# A minibinder against ferredoxin: edits at the interface

The binder covers a β-sheet face of ferredoxin, where exposed aromatic side chains lie beside a group of basic residues, with loops and a helix at the border. It is an 82-residue minibinder that meets this surface with its own strands and loops.

Target sequence: MKSYRLHTFVCQGKQCSAKGSEAIHESLKEKIRDRGLKGEVKSSRSGCLGVCRETGVAGEYSPVIVVYPEGTWYRNVTIEDVDEIIEKHLKGGQPVERLLHFRLDTKTV

Starting binder sequence: GRQSLMTRADIGGRPYNAIVFRNGDDSVVVALELADPNNDAISFLVQYKDGRVRELAAMVEDPDLLAKHYAAAERAVERLLQ

In silico complex, binder last:
């Protein structure tokens, strides 16, 4: 049984894909491997995460990335943001506030 | 506490990884992905909270296969949390 500390899901819905979400996912995957996070952090592609339906403006928040188990949802992510997400959030434990769409509040037991 | 755990599931005769995310006592999220070394896409992401099920993402078109994904997610929760 394997366990990951963090799991990123990169939205591959039409609006996110049109803004380069596949390249963002590939960059995350490559840098997770190259920066010592393999086995600790995993990045996966997901279907549409439904964020674009929140505003009625298609793609306004695209591309979307979510990080679990924290429930951190990022919006408007570009490939240039990947390094910051890795270093501050995935390694450093601090969400990148300027990209934050929302964060699910969870209680520790 | 907060953690993600992975187990195997069989869906439609094919092996899947079931990744269960716990958010304390309040909710559980399950990601299902084909257990294939070349695969990096999830087929199904679902949240269980307050006795309700919320589908966050699904790339499964066949209704019978989708129902099997829901069933596998429920079993993964049972196996890993109780």
């Amino acid at each position: 049984m394997k366990s990951y500390r963090l799991h990123t899901f990169v939205c591959q819905g039409k609006q996110c894909s049109a803004k380069g979400s596949e390249a963002i996912h590939e960059s995350l995957k490559e840098k997770i491997r190259d920066r010592g996070l393999k086995g600790e952090v995993k990045s996966s592609r997901s279907g549409c995460l439904g964020v674009c339906r929140e505003t009625g403006v298609a793609g306004e928040y695209s591309p979307v990335i979510v990080v679990y188990p924290e429930g951190t949802w990022y919006r408007n992510v570009t490939i240039e943001d990947v390094d910051e997400i890795i270093e501050k959030h995935l390694k450093g434990g601090q969400p990148v506030e300027r990209l934050l769409h929302f964060r699910l509040d969870t209680k520790t037991v | 506490g907060r953690q993600s755990l992975m187990t195997r599931a069989d869906i439609g005769g094919r092996p899947y990884n079931a990744i269960v995310f716990r958010n304390g006592d309040d909710s559980v999220v399950v990601a299902l992905e084909l257990a294939d070394p070349n695969n990096d896409a999830i087929s199904f992401l679902v949240q269980y909270k307050d006795g309700r099920v919320r589908e966050l993402a699904a790339m499964v078109e066949d209704p019978d296969l989708l129902a099997k994904h829901y069933a596998a997610a429920e079993r993964a929760v049972e196996r890993l949390l109780q």

At the start, the binder's strands rest against target His7, Phe9, Tyr68 and Pro69, while the loop carrying binder residues 40 to 42 runs alongside target Arg45 and reaches the helix at His25 and Lys29. All structures and changes in binding described here are computed, and none has been checked by experiment. Each round edits the reference, meaning the best design so far, and is compared with it.

## Round 1: E33L

Binder Glu33, on strand 3, forms a salt bridge with target Lys42. Applied to this binder, E33L is predicted to be detrimental to binding, and the edit is dropped. The variant has no reliable bound model, but a likely cost is that leucine offers the lysine no opposite charge.

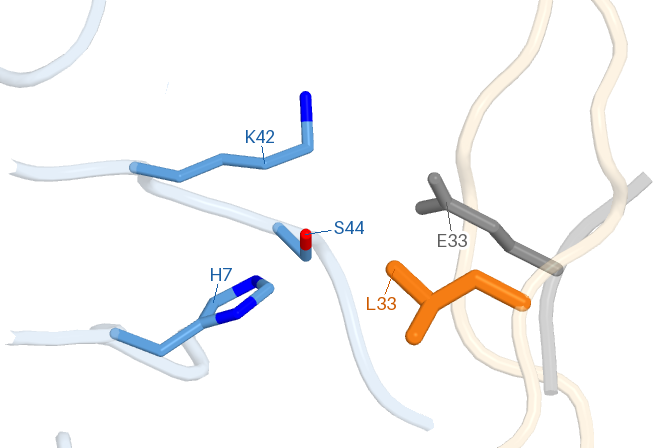
E33L near target His7, Lys42 and Ser44, with the old side chain in gray, the new one in orange and target residues in blue. The close-ups each come from a single predicted structure, whose polar contacts are dashed; the description keeps to bonds found in a majority of the models.

## Round 2: I42Y

Binder Ile42 sits in a loop, touching target Phe9 and Ser46 and sharing a backbone hydrogen bond with Arg45. Predicted affinity after I42Y stands below that of the reference, so isoleucine stays. The tyrosine's placement is uncertain. Its ring may be too bulky to let the two backbones pair.

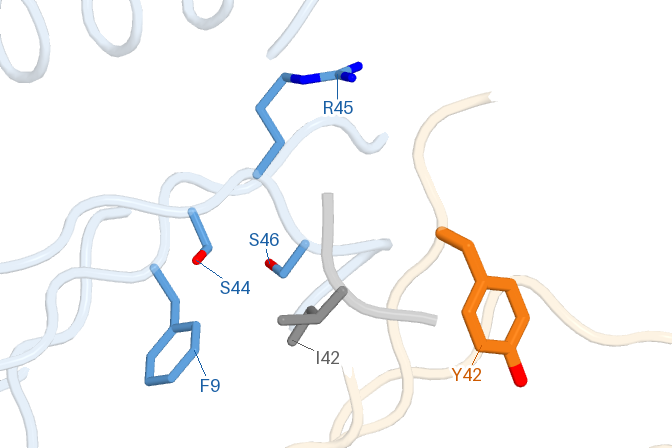
I42Y overlaid on the reference pose, with target Phe9, Ser44, Arg45 and Ser46.

## Round 3: S4M

Binder Ser4, on strand 1, only grazes target Ser3. Introducing S4M is expected to lower binding, and the edit is not kept. No dependable pose emerges, and so faint an original contact does not explain the loss.

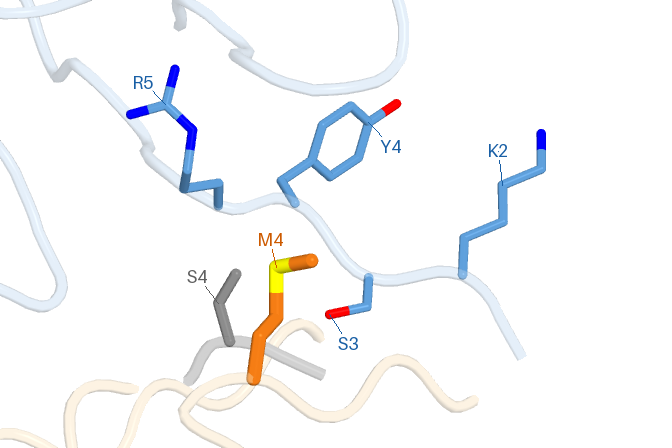
S4M overlaid on the reference pose, with target Lys2, Ser3, Tyr4 and Arg5.

## Round 4: D40A

Binder Asp40, in a loop, hydrogen-bonds to target His25, forms salt bridges with Lys29 and Arg45, and pairs with the Arg45 backbone. It also lies near the like charge of target Glu26. D40A is predicted to be strongly detrimental to binding, so aspartate stays. The variant cannot be placed with confidence. Alanine removes the carboxylate, whose attractions probably far outweigh any repulsion from Glu26.

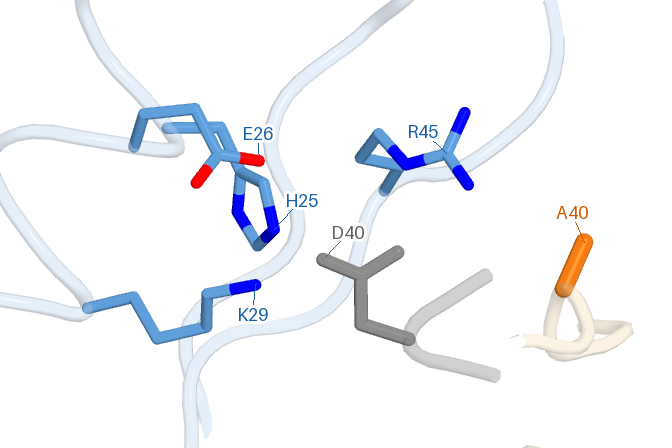
D40A overlaid on the reference pose, with target His25, Glu26, Lys29 and Arg45.

## Round 5: L45R

Binder Leu45, on strand 4, rests against target Phe9. Computed affinity after L45R falls below that of the reference, and the edit is dropped. The new contacts are unresolved, but a charged side chain would probably have to shed water beside this aromatic ring for little return.

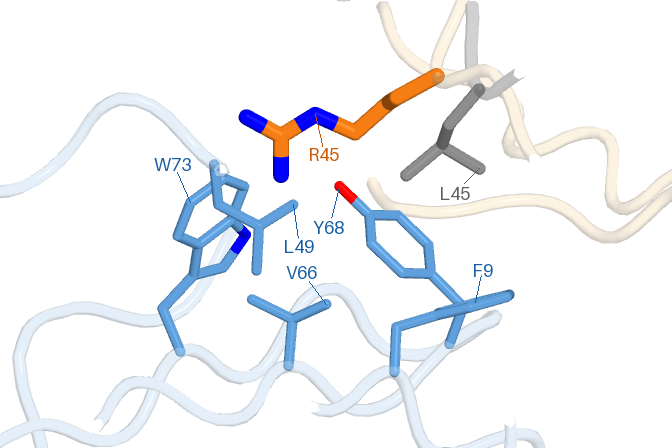
L45R overlaid on the reference pose, with target Phe9, Leu49, Val66, Tyr68 and Trp73.

## Round 6: N23Y+D40H+A41G

Binder Asn23, on strand 2, brushes target Tyr68 and Pro69. In the binder's loop, Asp40 engages target His25, Lys29 and Arg45, and binder Ala41 leans on that same arginine. Introducing N23Y+D40H+A41G is predicted to lower binding, and none of these edits is kept. The bound arrangement is unclear. Losing the aspartate is a plausible cause given round 4, though the three effects cannot be separated.

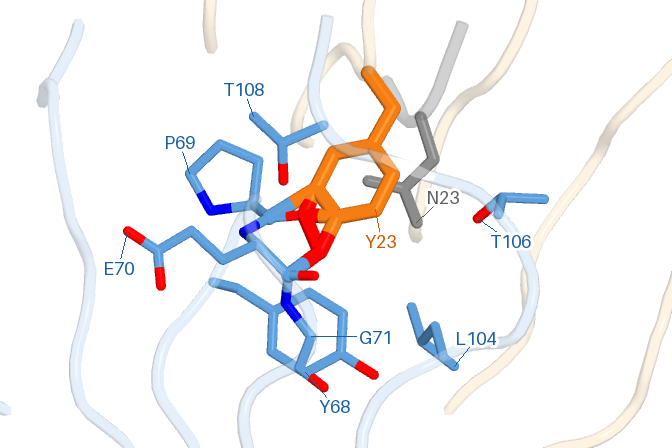
N23Y with nearby target residues, including Tyr68, Pro69, Glu70 and Leu104.

## Round 7: M6K+N23M+L45I

Binder Met6, on strand 1, lightly touches target Met1, Lys2 and Tyr4. Binder Asn23 skims target Tyr68 and Pro69, and binder Leu45 meets target Phe9. Applied together, M6K+N23M+L45I is predicted to be detrimental to binding, leaving the reference unchanged. There is no trustworthy pose to inspect. Isoleucine, which branches closer to the backbone, might fit Phe9 less well, but either other edit could be responsible.

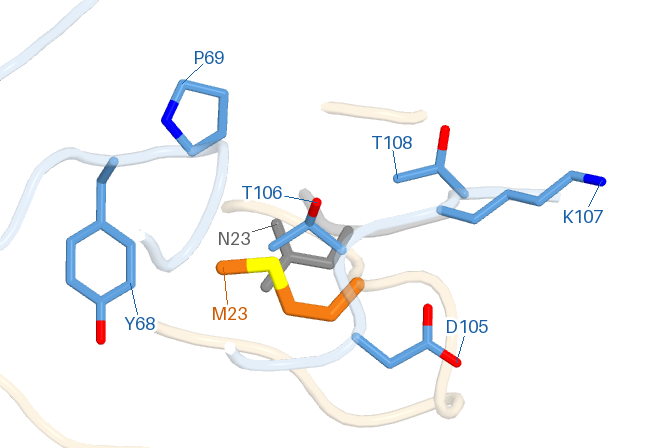
N23M with target Tyr68, Pro69 and the stretch from Asp105 to Thr108.

## Round 8: R2Y+I19A+L45A

Binder Arg2, in a loop, has no lasting contact with the target. Binder Ile19, on strand 2, just reaches target His7, while binder Leu45 lies against target Phe9. Modelled affinity after R2Y+I19A+L45A stands below that of the reference, and the set is discarded. The variant's position is uncertain. The alanines may leave gaps over the target's sheet, although no single edit can be blamed.

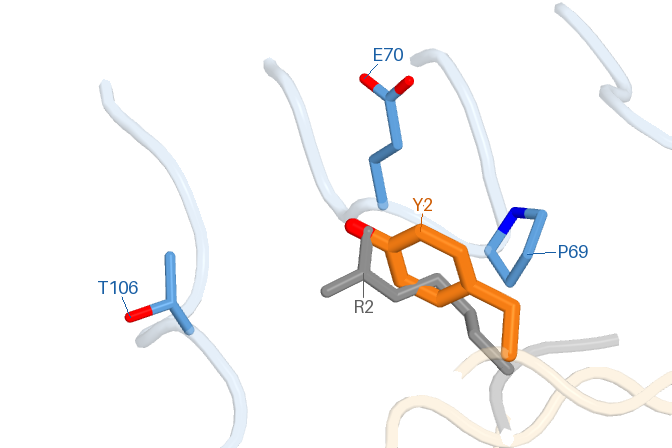
R2Y with target Pro69, Glu70 and Thr106.

## Round 9: A57L

Binder Ala57, on strand 5, sits against target Gly47. Introducing A57L is expected to lower binding, so alanine stays. No reliable complex results. Glycine lets a partner approach the target's backbone closely, and there may be no room for leucine.

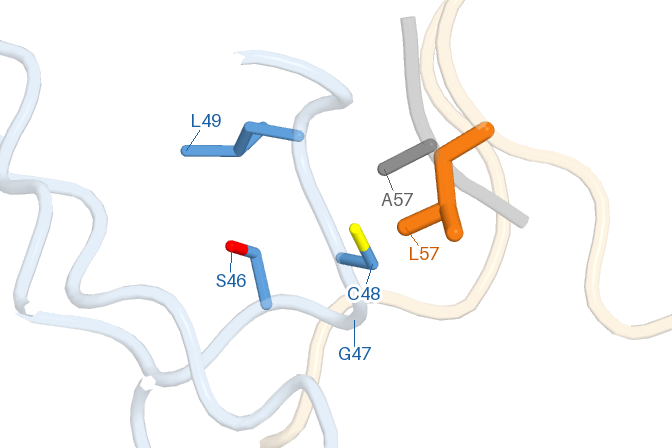
A57L with target Ser46, Gly47, Cys48 and Leu49.

## Round 10: Q47M

Binder Gln47, on strand 4, makes only marginal contact with target Leu104. Q47M is predicted to be strongly detrimental to binding, and the starting design remains the reference. The variant has no well-defined pose, and the glutamine's contacts do not account for so large a drop.

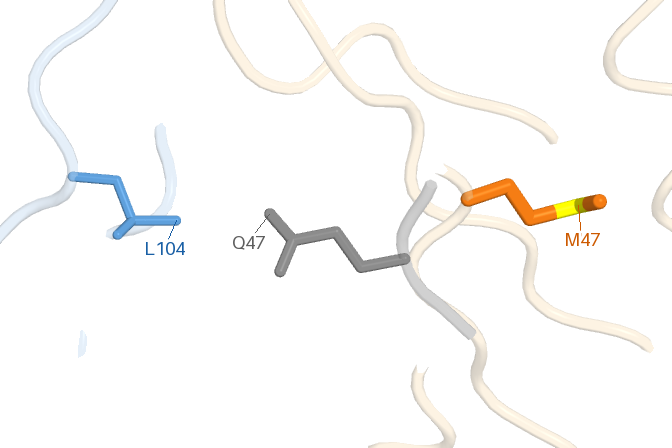
Q47M overlaid on the reference pose, with target Leu104.

## Round 11: F21Y

Binder Phe21, on strand 2, nestles among target His7, Phe9, Tyr68 and Pro69. Predicted affinity after F21Y stands far above that of the reference, and this variant takes its place.

Binder Tyr21 still lies against target His7 and Pro69 and now hydrogen-bonds to His7. Elsewhere, binder Arg54 gains a salt bridge with target Glu54, and binder Leu56 and Met59 meet target Tyr68 and Ser46, respectively. Tyrosine keeps the aromatic ring and adds a hydroxyl, so the likely benefit is a directional bond that helps seat the whole sheet.

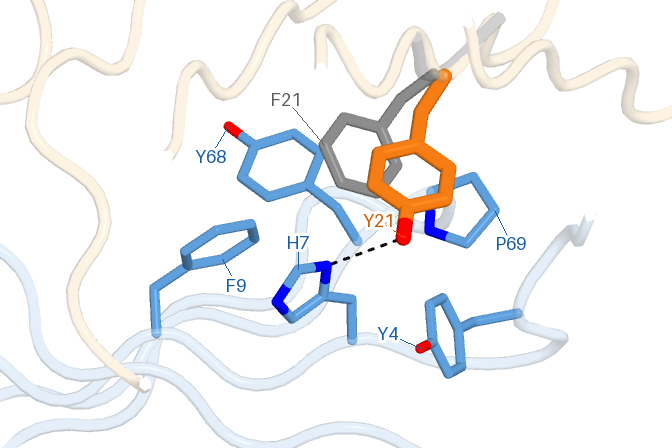
F21Y with target Tyr4, His7, Phe9, Tyr68 and Pro69.

## Round 12: R2K

In the reference carrying F21Y, binder Arg2 grazes target Pro69 and Glu70. Introducing R2K is expected to leave binding about the same, and the edit is not adopted. The lysine makes no persistent contact, suggesting that this position contributes little. The salt bridge from binder Arg54 to target Glu54 also disappears, so it seems dispensable.

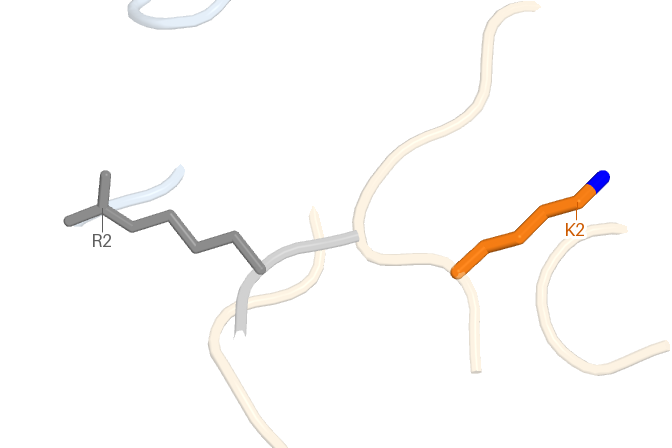
R2K with the earlier binder overlaid on the new pose and no target residue close enough to draw.

## Round 13: L45P

Binder Leu45 still contacts target Phe9 from strand 4. Applied to this reference, L45P is predicted to be strongly detrimental to binding, and leucine stays. The complex cannot be modelled with confidence. Proline lacks the backbone NH used in strand pairing, so it probably distorts the binder's sheet as well as giving up the leucine's contact.

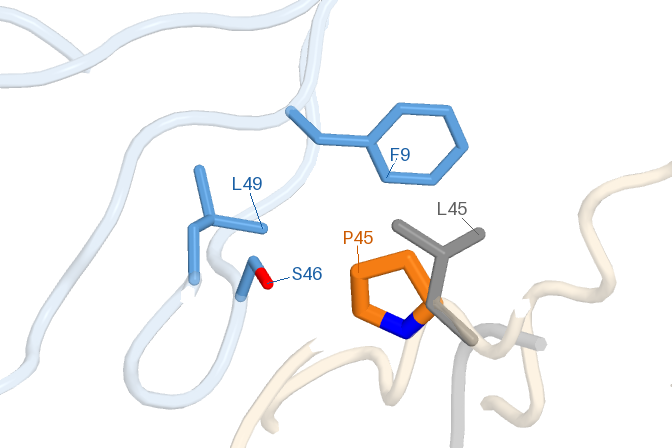
L45P with target Phe9, Ser46 and Leu49.

## Round 14: N23L

In the current reference, binder Asn23 touches target Pro69 and Glu70 and hydrogen-bonds to their backbone. Computed affinity after N23L stands above that of the reference, so the edit is carried forward with F21Y.

Binder Leu23 fits against target Tyr68, Pro69 and Leu104. Covering this largely nonpolar patch is apparently worth more than the asparagine's hydrogen bonds. The gain comes even though binder Ala41, Arg54 and Leu56 lose their respective contacts with target Arg45, Glu54 and Trp73.

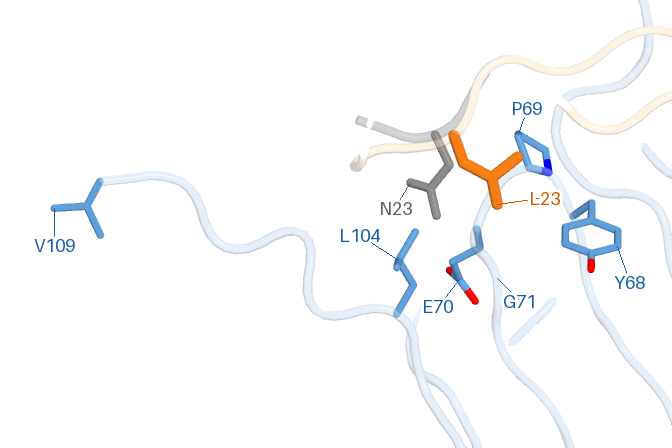
N23L with target Tyr68, Pro69, Glu70, Gly71, Leu104 and Val109.

## Round 15: L23F

Binder Leu23 spans target Tyr68, Pro69 and Leu104. Introducing L23F is predicted to lower binding sharply, so leucine is retained. The phenylalanine touches Tyr68 and Pro69 but loses Leu104, and binder Met6 parts from target Tyr4. Both side chains are hydrophobic, which suggests that shape matters here and that a flat, rigid ring fits less well than a branched chain.

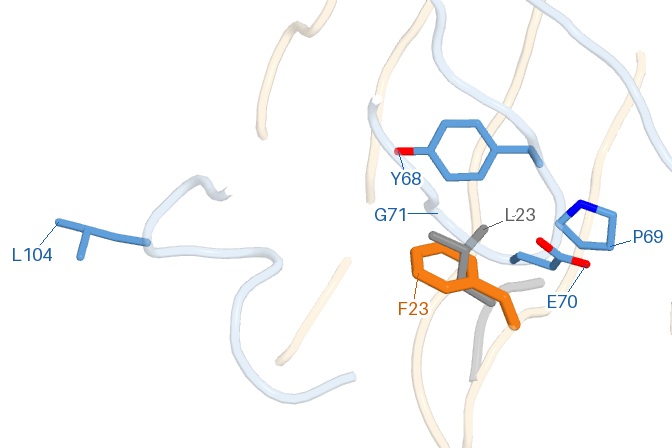
L23F with target Tyr68, Pro69, Glu70, Gly71 and Leu104.

## Round 16: I19Y+G24P+A41D

All three positions make only glancing contacts in the reference: binder Ile19 with target Ser3, Tyr4, His7 and Lys42, binder loop residue Gly24 with target Leu104 and Thr106, and binder Ala41 with target Arg45. Applied together, I19Y+G24P+A41D is predicted to be beneficial for binding, and the variant becomes the reference.

Binder Tyr19 lies against target Tyr4, His7 and Lys42, binder Pro24 meets target Glu70, and binder Asp41 forms a salt bridge with target Arg45. On strand 1, binder Ser4 trades a hydrogen bond to target Ser3 for close packing, and binder Met6 settles against target Met1 and Ser3. Binder Glu33 and Asp40 lose their respective salt bridges with target Lys42 and Arg45. Broader aromatic contact, a stiffer loop and the new charge pair could each help, but none is tested alone.

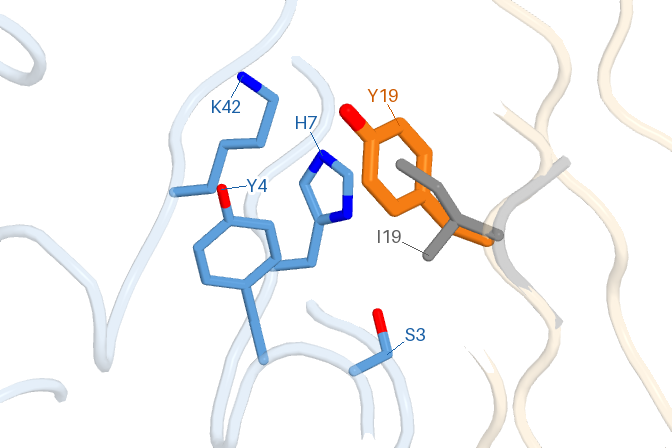
I19Y with target Ser3, Tyr4, His7 and Lys42.

## I19Y+F21Y+N23L+G24P+A41D

The best design of the series carries these five edits. Its predicted binding is far better than that of the start, and its interface is modelled with confidence.

Final binder sequence: GRQSLMTRADIGGRPYNAYVYRLPDDSVVVALELADPNNDDISFLVQYKDGRVRELAAMVEDPDLLAKHYAAAERAVERLLQ

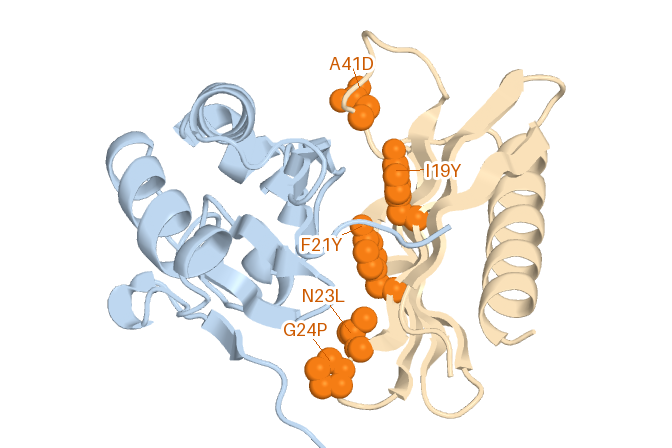
The whole final complex, with the target in pale blue, the binder in pale orange and the side chains that differ from the start as orange spheres.

## What this target wants from a binder

The predictions favor a closely fitted nonpolar center, with binder Ala31, Ile42 and Leu45 over target Phe9, and binder Val29 and Leu56 against target Tyr68. Beside it, they favor tyrosine at binder position 21, where it can hydrogen-bond to target His7, and leucine at position 23, reaching target Tyr68, Pro69 and Leu104. A small side chain is preferred at binder position 57, opposite target Gly47.

At the basic edge, they favor an acidic loop that pairs with the backbone of target Arg45, with binder Asp40 facing target His25 and Lys29. Binder Tyr19, Pro24 and Asp41 are supported only as a set.

The same predictions argue against removing the binder's carboxylate at position 40, placing arginine or proline at 45, or adding bulk with phenylalanine at 23, tyrosine at 42 or leucine at 57. They also prefer binder Ser4, Glu33 and especially Gln47 to the hydrophobic replacements tried, so even a residue that makes little contact is not necessarily free to change.